The binder covers a largely helical face of the ribonuclease VapC from Mobiluncus, where nonpolar side chains lie among polar residues and short loops. Nothing here has been measured: the structures and the effects on binding all come from a predictive model.

Target sequence: MKYLLDANVLIAVSSDTHPDHEKALTWIRKGGDFLICPIAQGALVRYFLQVGHPIETARNYLLQLSSFEGCTTITDDLTYDNANLEGITGHKQVTDVYLAELAKHQEALLATLDQKIALLRPDLVFLVS

Starting binder, a 63-residue minibinder: MSREERLALLRRKEKEVEEFIAYLLRRAASSPRGRRYARPGISFLVFLYERYKELIEEVAREQ

Predicted starting complex, target first:
């Protein structure tokens, strides 16, 4: 099974003080075909800058992640007007639902730590537990 | 890709991630708050390093 990695999974594995760090890292260690999209890369860069890393460190981290066997960098080649966004009522749901639709577009599941999106789109989402 | 080329690629990736870990550890050691500002990423990079070592051993043993 292929998994599009949500930004919250990537941030959790990247931070040893994150409450879900061990859960996320243990799941990643099981292996699989992981996909990474530019939205998640952007979230990682913002996170690294926020915690005090220079931009060159954030970029090198992305290079290590994207060059690892089992990880494939994809494009966001689904437009929002072609994604099924029905049922969204709040502005904070838009990116999460788009990512679930992008995962479907790539014949993958969206792997996330967020229970809300897993309940909203259980057909497209894998809850990392 | 030949087995030798694959081993060379994996050894290069292993060295790159090892050097990146060393860089982050030096940053962490040079600051009283370096744990907060230089440690993000280290645990995952250590996982990658260990995975590259495992892959190198597997490829070296195959056929």
């Amino acid at each position: 099974m292929k998994y599009l990695l949500d930004a919250n999974v990537l941030i959790a594995v990247s931070s040893d003080t994150h409450p879900d760090h061990e859960k996320a890292l243990t799941w990643i260690r099981k292996g699989g075909d992981f996909l990474i999209c530019p939205i998640a890369q952007g979230a990682l860069v913002r996170y690294f800058l926020q915690v005090g890393h220079p931009i060159e460190t954030a970029r090198n981290y992305l290079l290590q992640l994207s060059s690892f066997e089992g990880c494939t960098t994809i494009t966001d080649d689904l437009t929002y007007d072609n994604a099924n966004l029905e049922g969204i009522t709040g502005h904070k749901q838009v990116t999460d639902v788009y990512l679930a639709e992008l995962a479907k577009h790539q014949e993958a599941l969206l792997a996330t730590l967020d229970q809300k999106i897993a309940l909203l789109r259980p057909d497209l989402v894998f809850l990392v537990s | 890709m030949s087995r030798e080329e694959r081993l060379a690629l994996l050894r290069r990736k292993e060295k790159e991630v090892e050097e990146f870990i060393a860089y982050l550890l030096r940053r962490a050691a040079s600051s009283p708050r370096g744990r907060r500002y230089a440690r993000p990423g280290i645990s995952f990079l250590v996982f990658l390093y260990e995975r590259y070592k495992e892959l190198i051993e597997e490829v070296a043993r195959e056929q």

Each trial mutates the template, meaning the best binder so far, and is judged against it. Mutations come in groups, so explanations are inferences.

Problem: Do Val17 to Asn, Phe20 to Val, Tyr37 to Glu and Phe47 to Tyr weaken the predicted interaction?

Solution: Yes, severely. The model cannot place this variant reliably, so its contacts are unknown. In the template, Phe20 on the first helix spreads over the target's Thr57, Asn60, Tyr61 and Gln64, an area valine is probably too small to cover.

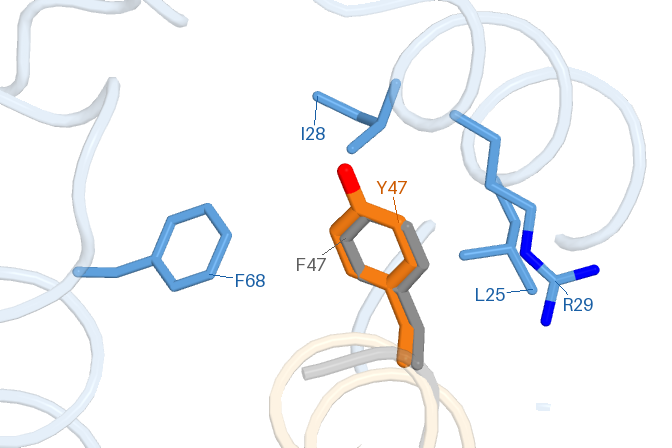
Phe47 to Tyr beside the target's Leu25, Ile28, Arg29 and Phe68, with the old side chain gray, the new one orange and target residues blue. Only one of the repeated predictions is pictured each time, with dashes for its possible hydrogen bonds; only those that persist from model to model count as bonds in the text.

Problem: Would Arg6 to Lys, Leu24 to Ile and Leu48 to Asn help or hurt predicted binding?

Solution: Hurt, badly. Lys6 lacks arginine's salt bridge to the target's Glu69. On the third helix, Asn48 still meets the target's Phe68 but leaves Gln64, and its polar amide is probably a poor substitute for leucine against a ring.

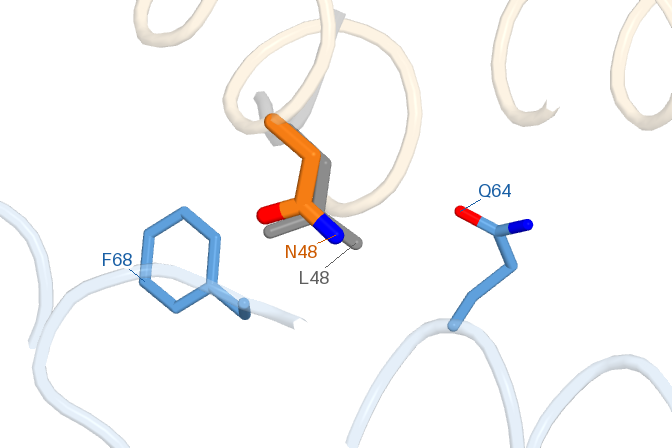
Leu48 to Asn near the target's Gln64 and Phe68.

Problem: Is predicted binding enhanced by Val17 to Asn, Pro40 to Val and Glu57 to Ala?

Solution: Yes, enhanced, and this variant becomes the template. Val17 only grazes the target's Gln64, whereas Asn17 hydrogen-bonds to it. In the binder's loop, Val40 keeps proline's contacts with the target's Tyr47 and Val51 and its backbone bond to His53, and also rests against the target's Phe48 and His53. Either gain could matter; binder position 57 stays off the interface.

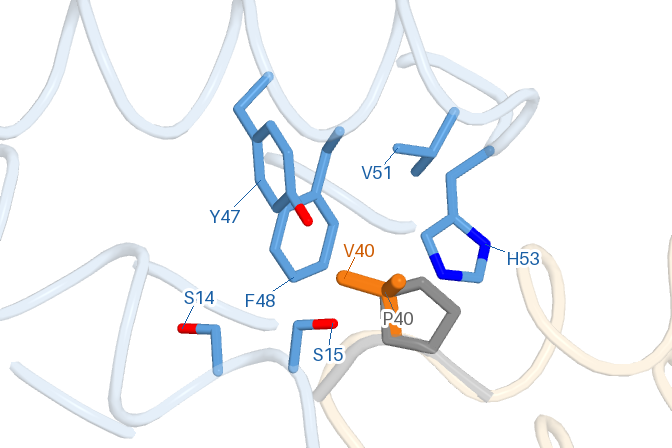
Pro40 to Val among the target's Tyr47, Phe48, Val51 and His53.

Problem: If the template acquires Glu16 to Ser, Tyr23 to Glu, Tyr37 to Leu and Phe47 to Tyr, which way does predicted binding move?

Solution: Upward, most likely, and all four are carried forward. Ser16 adds a hydrogen bond to the target's Gln64. On the second helix, Leu37 keeps tyrosine's contact with the target's Val51, reaches Gly52 and makes a backbone bond to His53. Binder Arg33 and Arg39 also gain bonds to the target's backbone, suggesting this helix sits more snugly. Tyr47 keeps phenylalanine's partners, and Glu23 gives up only glancing contacts.

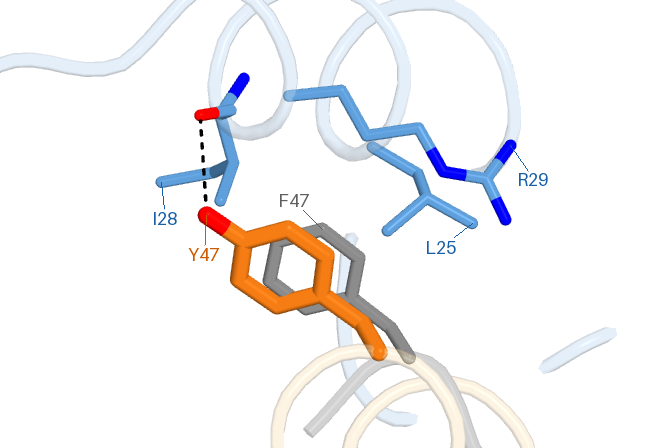
Phe47 to Tyr beside the target's Leu25, Ile28 and Arg29.

Problem: Do Leu37 to His, Arg39 to Tyr and Leu48 to Pro weaken the modelled interaction?

Solution: Yes, greatly, and no dependable arrangement emerges. Proline cannot donate a backbone hydrogen bond, so it may distort the third helix where Leu48 meets the target's Gln64 and Phe68.

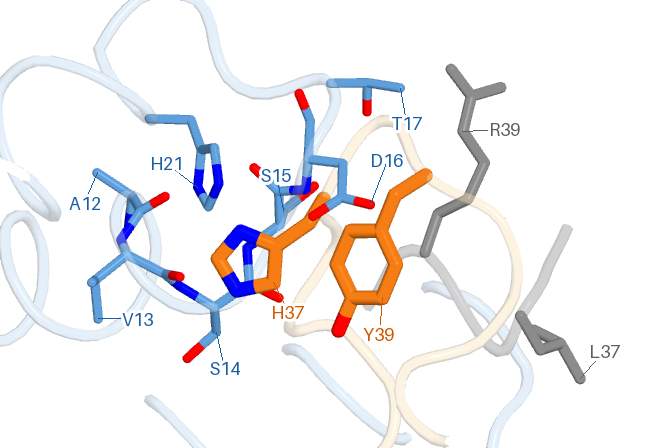
Arg39 to Tyr and Leu37 to His, laid onto the template's pose, near the target's Asp16, Thr17 and His21.

Problem: Would Arg27 to Asn, Phe44 to Leu, Leu48 to Phe and Glu62 to Gln help or hurt predicted binding?

Solution: Help, and this is the new template. Leu44 retains the target's Val13 but releases Tyr61 and Leu65, while Phe48 adds Leu65 to its partners Gln64 and Phe68. The ring effectively moves one helical turn, where it may fit the nonpolar patch better. The gain comes although Asn27 lacks arginine's hydrogen bond to the target's Thr57. Gln62 makes no lasting contact.

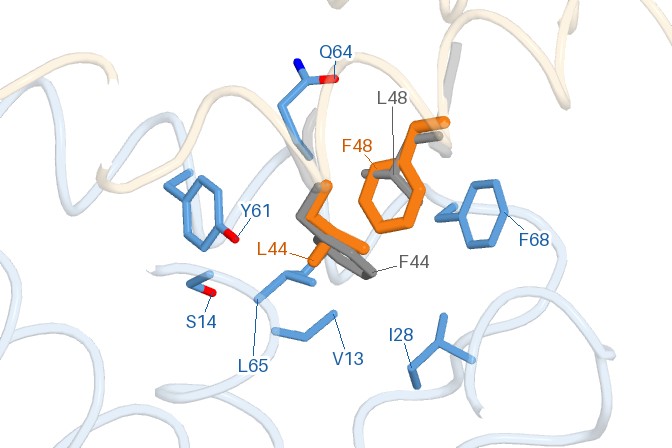
Phe44 to Leu and Leu48 to Phe beside the target's Val13, Tyr61, Leu65 and Phe68.

Problem: Is predicted binding enhanced by Arg36 to Pro, Leu37 to Glu and Leu55 to Met?

Solution: No, diminished. Pro36 cannot supply arginine's hydrogen bond to the backbone of the target's Val51. Glu37 still touches that valine but loses the target's Gly52 and His53, so the second helix appears less firmly held. Met55 shifts from the target's Glu69 to Phe68.

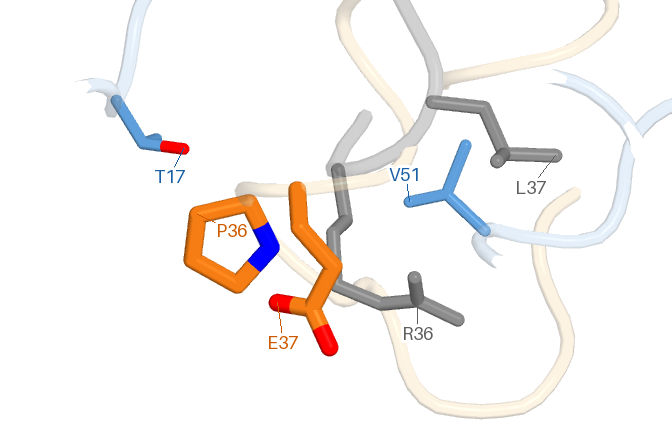
Leu37 to Glu and Arg36 to Pro near the target's Thr17 and Val51, with the old binder laid onto the new pose.

Problem: Given Asn17 to Leu, Phe20 to Gln, Arg36 to His and Leu55 to Tyr, where does predicted binding go?

Solution: Downward, most likely. Leu17 touches the target's Gln64 but has no polar group to bond with it. Gln20 loses the ring's contacts with the target's Thr57 and Tyr61, and His36 drops the bond to Val51. New contacts between binder Tyr52 and the target's Glu69 apparently do not compensate.

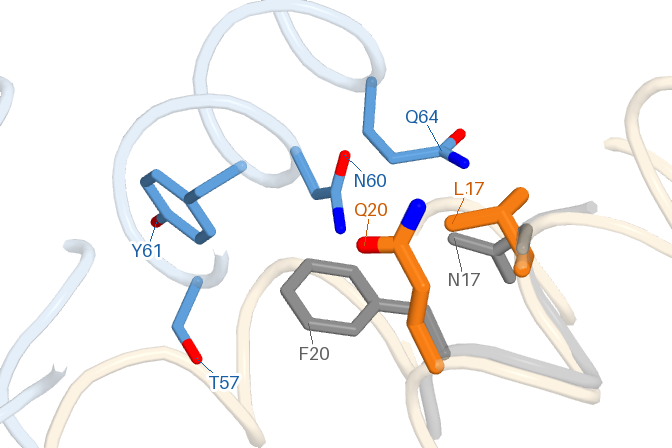
Phe20 to Gln and Asn17 to Leu beside the target's Thr57, Asn60, Tyr61 and Gln64.

Problem: Do Lys13 to Tyr, Ser16 to His and Leu37 to Thr weaken the predicted interaction?

Solution: Yes, sharply. Uncharged Tyr13 loses lysine's salt bridge to the target's Glu69 and its hydrogen bond to the Ser67 backbone. His16 merely brushes the target's Gln64, and Thr37 touches His53 without bonding to it. Polar anchors thus disappear on both the first and second helices.

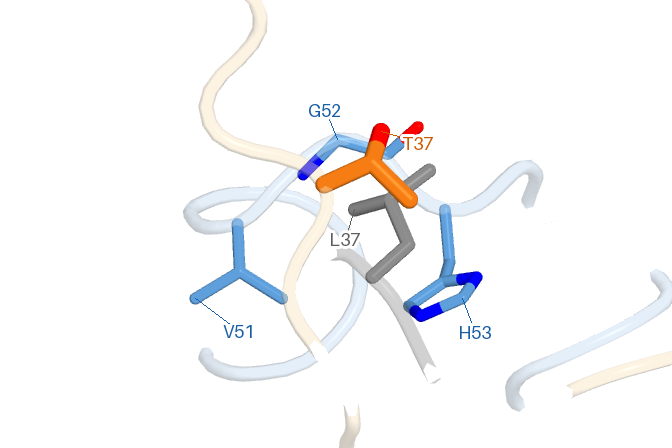
Leu37 to Thr beside the target's Val51, Gly52 and His53.

Problem: Would Phe20 to Trp, Leu37 to Arg, Leu44 to Phe and Phe48 to Ala help or hurt modelled binding?

Solution: Hurt. Though larger, Trp20 loses the target's Tyr61 and Gln64, suggesting that shape matters more than bulk here. Phe44 covers the target's Tyr61, Leu65 and Phe68 but leaves Val13, while little Ala48 reaches only Phe68. Arg37 preserves leucine's contacts.

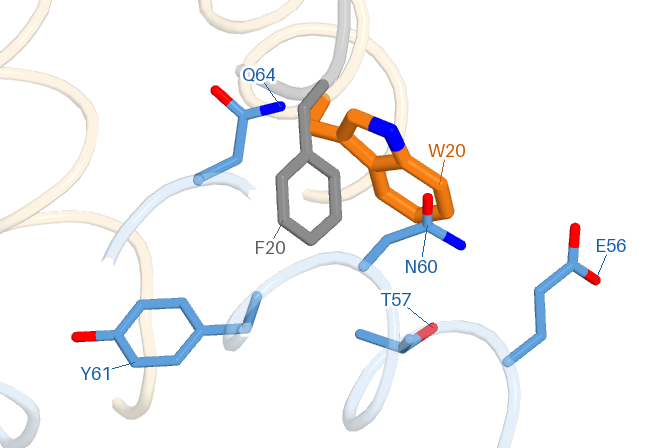
Phe20 to Trp beside the target's Thr57, Asn60, Tyr61 and Gln64.

Problem: Is predicted binding enhanced by Asn17 to Phe, Leu37 to Met, Leu45 to Ala and Glu50 to Gln?

Solution: No, greatly diminished. Ala45 is too short to reach the target's Tyr61 and Gln64, and neutral Gln50 forfeits the salt bridge to Arg29. Phe17 trades its hydrogen bond to the target's Gln64 for nonpolar contact, and Met37 slips off Val51.

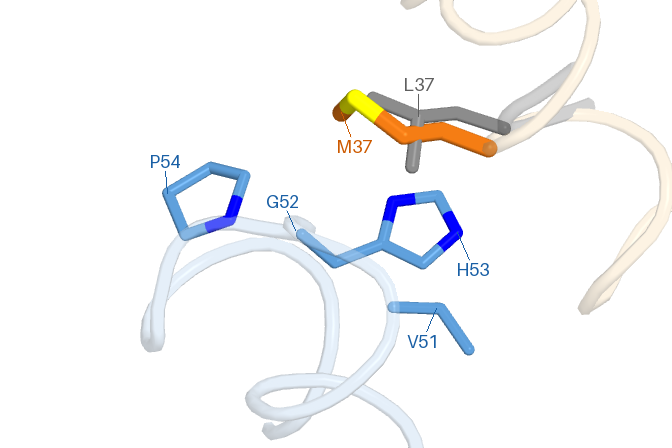
Leu37 to Met beside the target's Val51, Gly52, His53 and Pro54.

Problem: If the template takes on Leu24 to Ile, Leu37 to Ser, Arg39 to Lys and Phe48 to Arg, which way does predicted binding move?

Solution: Steeply downward, most likely. Arg48 keeps the target's Phe68 but loses Gln64 and Leu65, plausibly because a charge suits this patch poorly. Binder Arg6 and Lys13 also lose their salt bridges to the target's Glu69. Ser37 and Lys39 preserve their backbone bonds, and Ser37 adds a hydrogen bond, apparently to little avail.

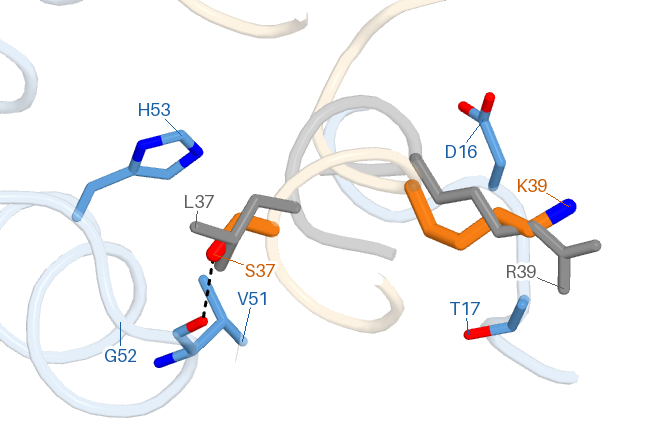
Leu37 to Ser and Arg39 to Lys near the target's Asp16, Thr17, Val51 and His53.

Problem: Do Leu10 to Glu, Arg39 to Lys and Leu44 to Ser weaken the computed interaction?

Solution: Yes, drastically, leaving no trustworthy structure. Leu10 lies against the target's Glu69, which may repel a glutamate, and serine would remove nonpolar cover from the target's Val13.

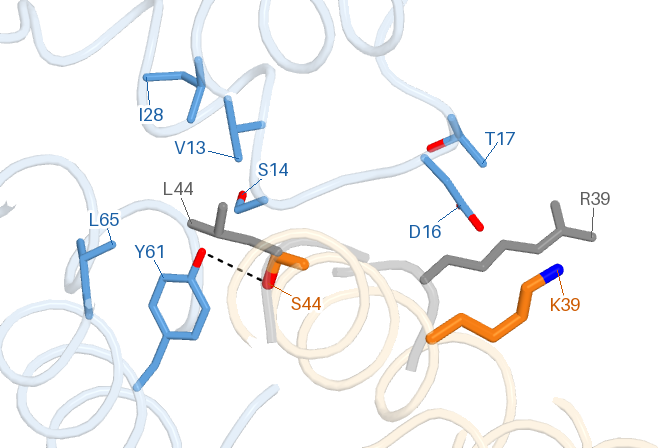
Leu44 to Ser and Arg39 to Lys near the target's Val13, Asp16 and Leu65.

Problem: Would Lys13 to Gln, Arg33 to Leu, Arg39 to Trp and Arg51 to Thr help or hurt predicted binding?

Solution: Hurt, heavily, and the binder's placement becomes uncertain. The mutations strip positive side chains that meet the target's Glu69, Gly52, Asp16 and Phe68, respectively. Which loss matters most is unclear.

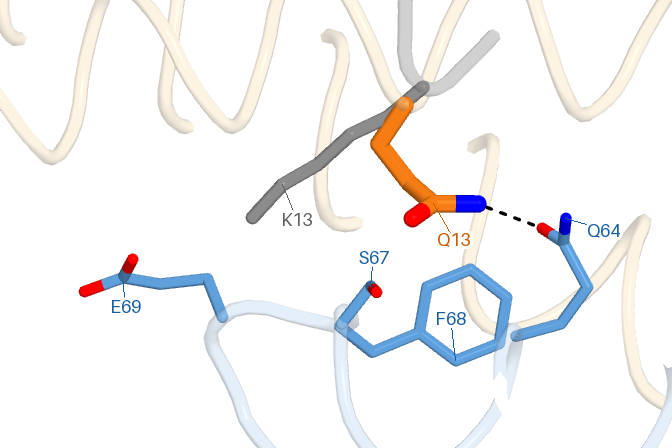
Lys13 to Gln near the target's Ser67, Phe68 and Glu69.

Problem: Is predicted binding enhanced by Arg6 to Phe, Lys13 to Glu, Leu37 to Trp and Arg39 to Gly?

Solution: No, much diminished, with no convincing complex. Both salt-bridge partners of the target's Glu69 are removed, and one becomes an acid that probably repels it.

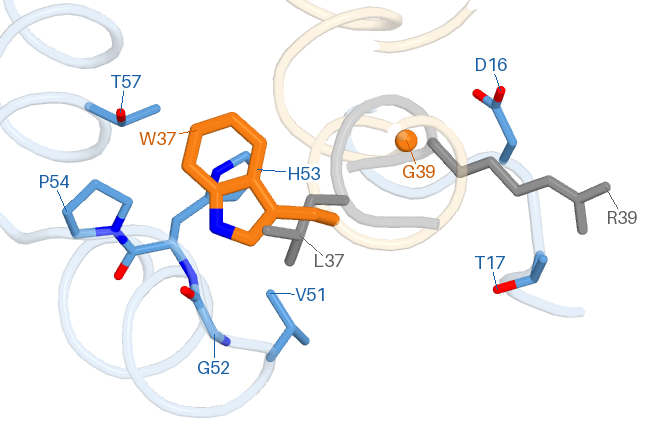
Leu37 to Trp and Arg39 to Gly, laid onto the template's pose, near the target's Asp16, Val51 and His53.

Problem: With Leu10 to Ser, Phe20 to Leu, Ile42 to Ala and Tyr47 to Trp, where does predicted binding go?

Solution: Far downward, most likely, and the model settles on no orientation. Leu20 lacks the flat ring that spans the target's Thr57 to Gln64, while Trp47 may be too bulky for tyrosine's place among the target's Ile28, Arg29 and Phe68.

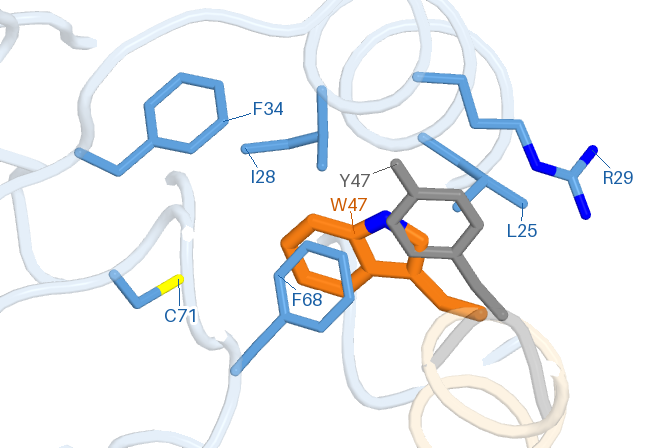
Tyr47 to Trp among the target's Leu25, Ile28, Arg29 and Phe68.

Problem: Do Phe20 to Met, Leu44 to Val, Leu45 to Val and Phe48 to Ala weaken the predicted interaction?

Solution: Yes, severely, with no credible placement. Each mutation shrinks a nonpolar side chain, probably hollowing out the interface around the target's Val13, Tyr61, Gln64 and Leu65.

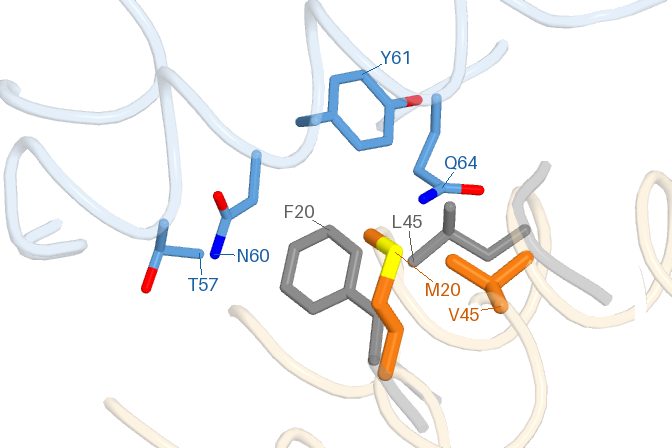
Phe20 to Met and Leu45 to Val, laid onto the template's pose, beside the target's Thr57, Tyr61 and Gln64.

The best design combines the mutations of trials 3, 4 and 6. It is predicted to bind far better than the starting binder, through a confidently modelled interface.

Final binder: MSREERLALLRRKEKSNEEFIAELLRNAASSPRGRRLARVGISLLVYFYERYKELIAEVARQQ

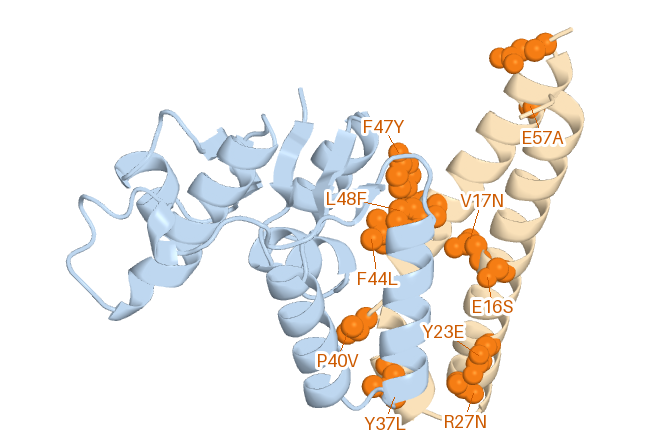
The final complex, with the target pale blue, the binder pale orange and side chains that differ from the start as orange spheres.

The predictions favor a well-filled nonpolar center: binder Phe20 and Leu45 against the target's Tyr61 and Gln64, Leu44 on Val13, Phe48 on Leu65 and Phe68, and a ring at binder position 47 beside Ile28 and Arg29. They also favor binder Leu37 and Val40 against the target's Val51, with backbone bonds to His53.

Around that center, they favor small polar residues at binder positions 16 and 17 for the target's Gln64, positive ones at 6 and 13 for Glu69, an acid at 50 for Arg29, and arginines at 33 and 36 for the backbone of Gly52 and Val51. Although no mutation is tested alone, the predictions argue against replacing binder Phe20, putting small or polar residues at 48, adding prolines to helices or placing acids near the target's Glu69.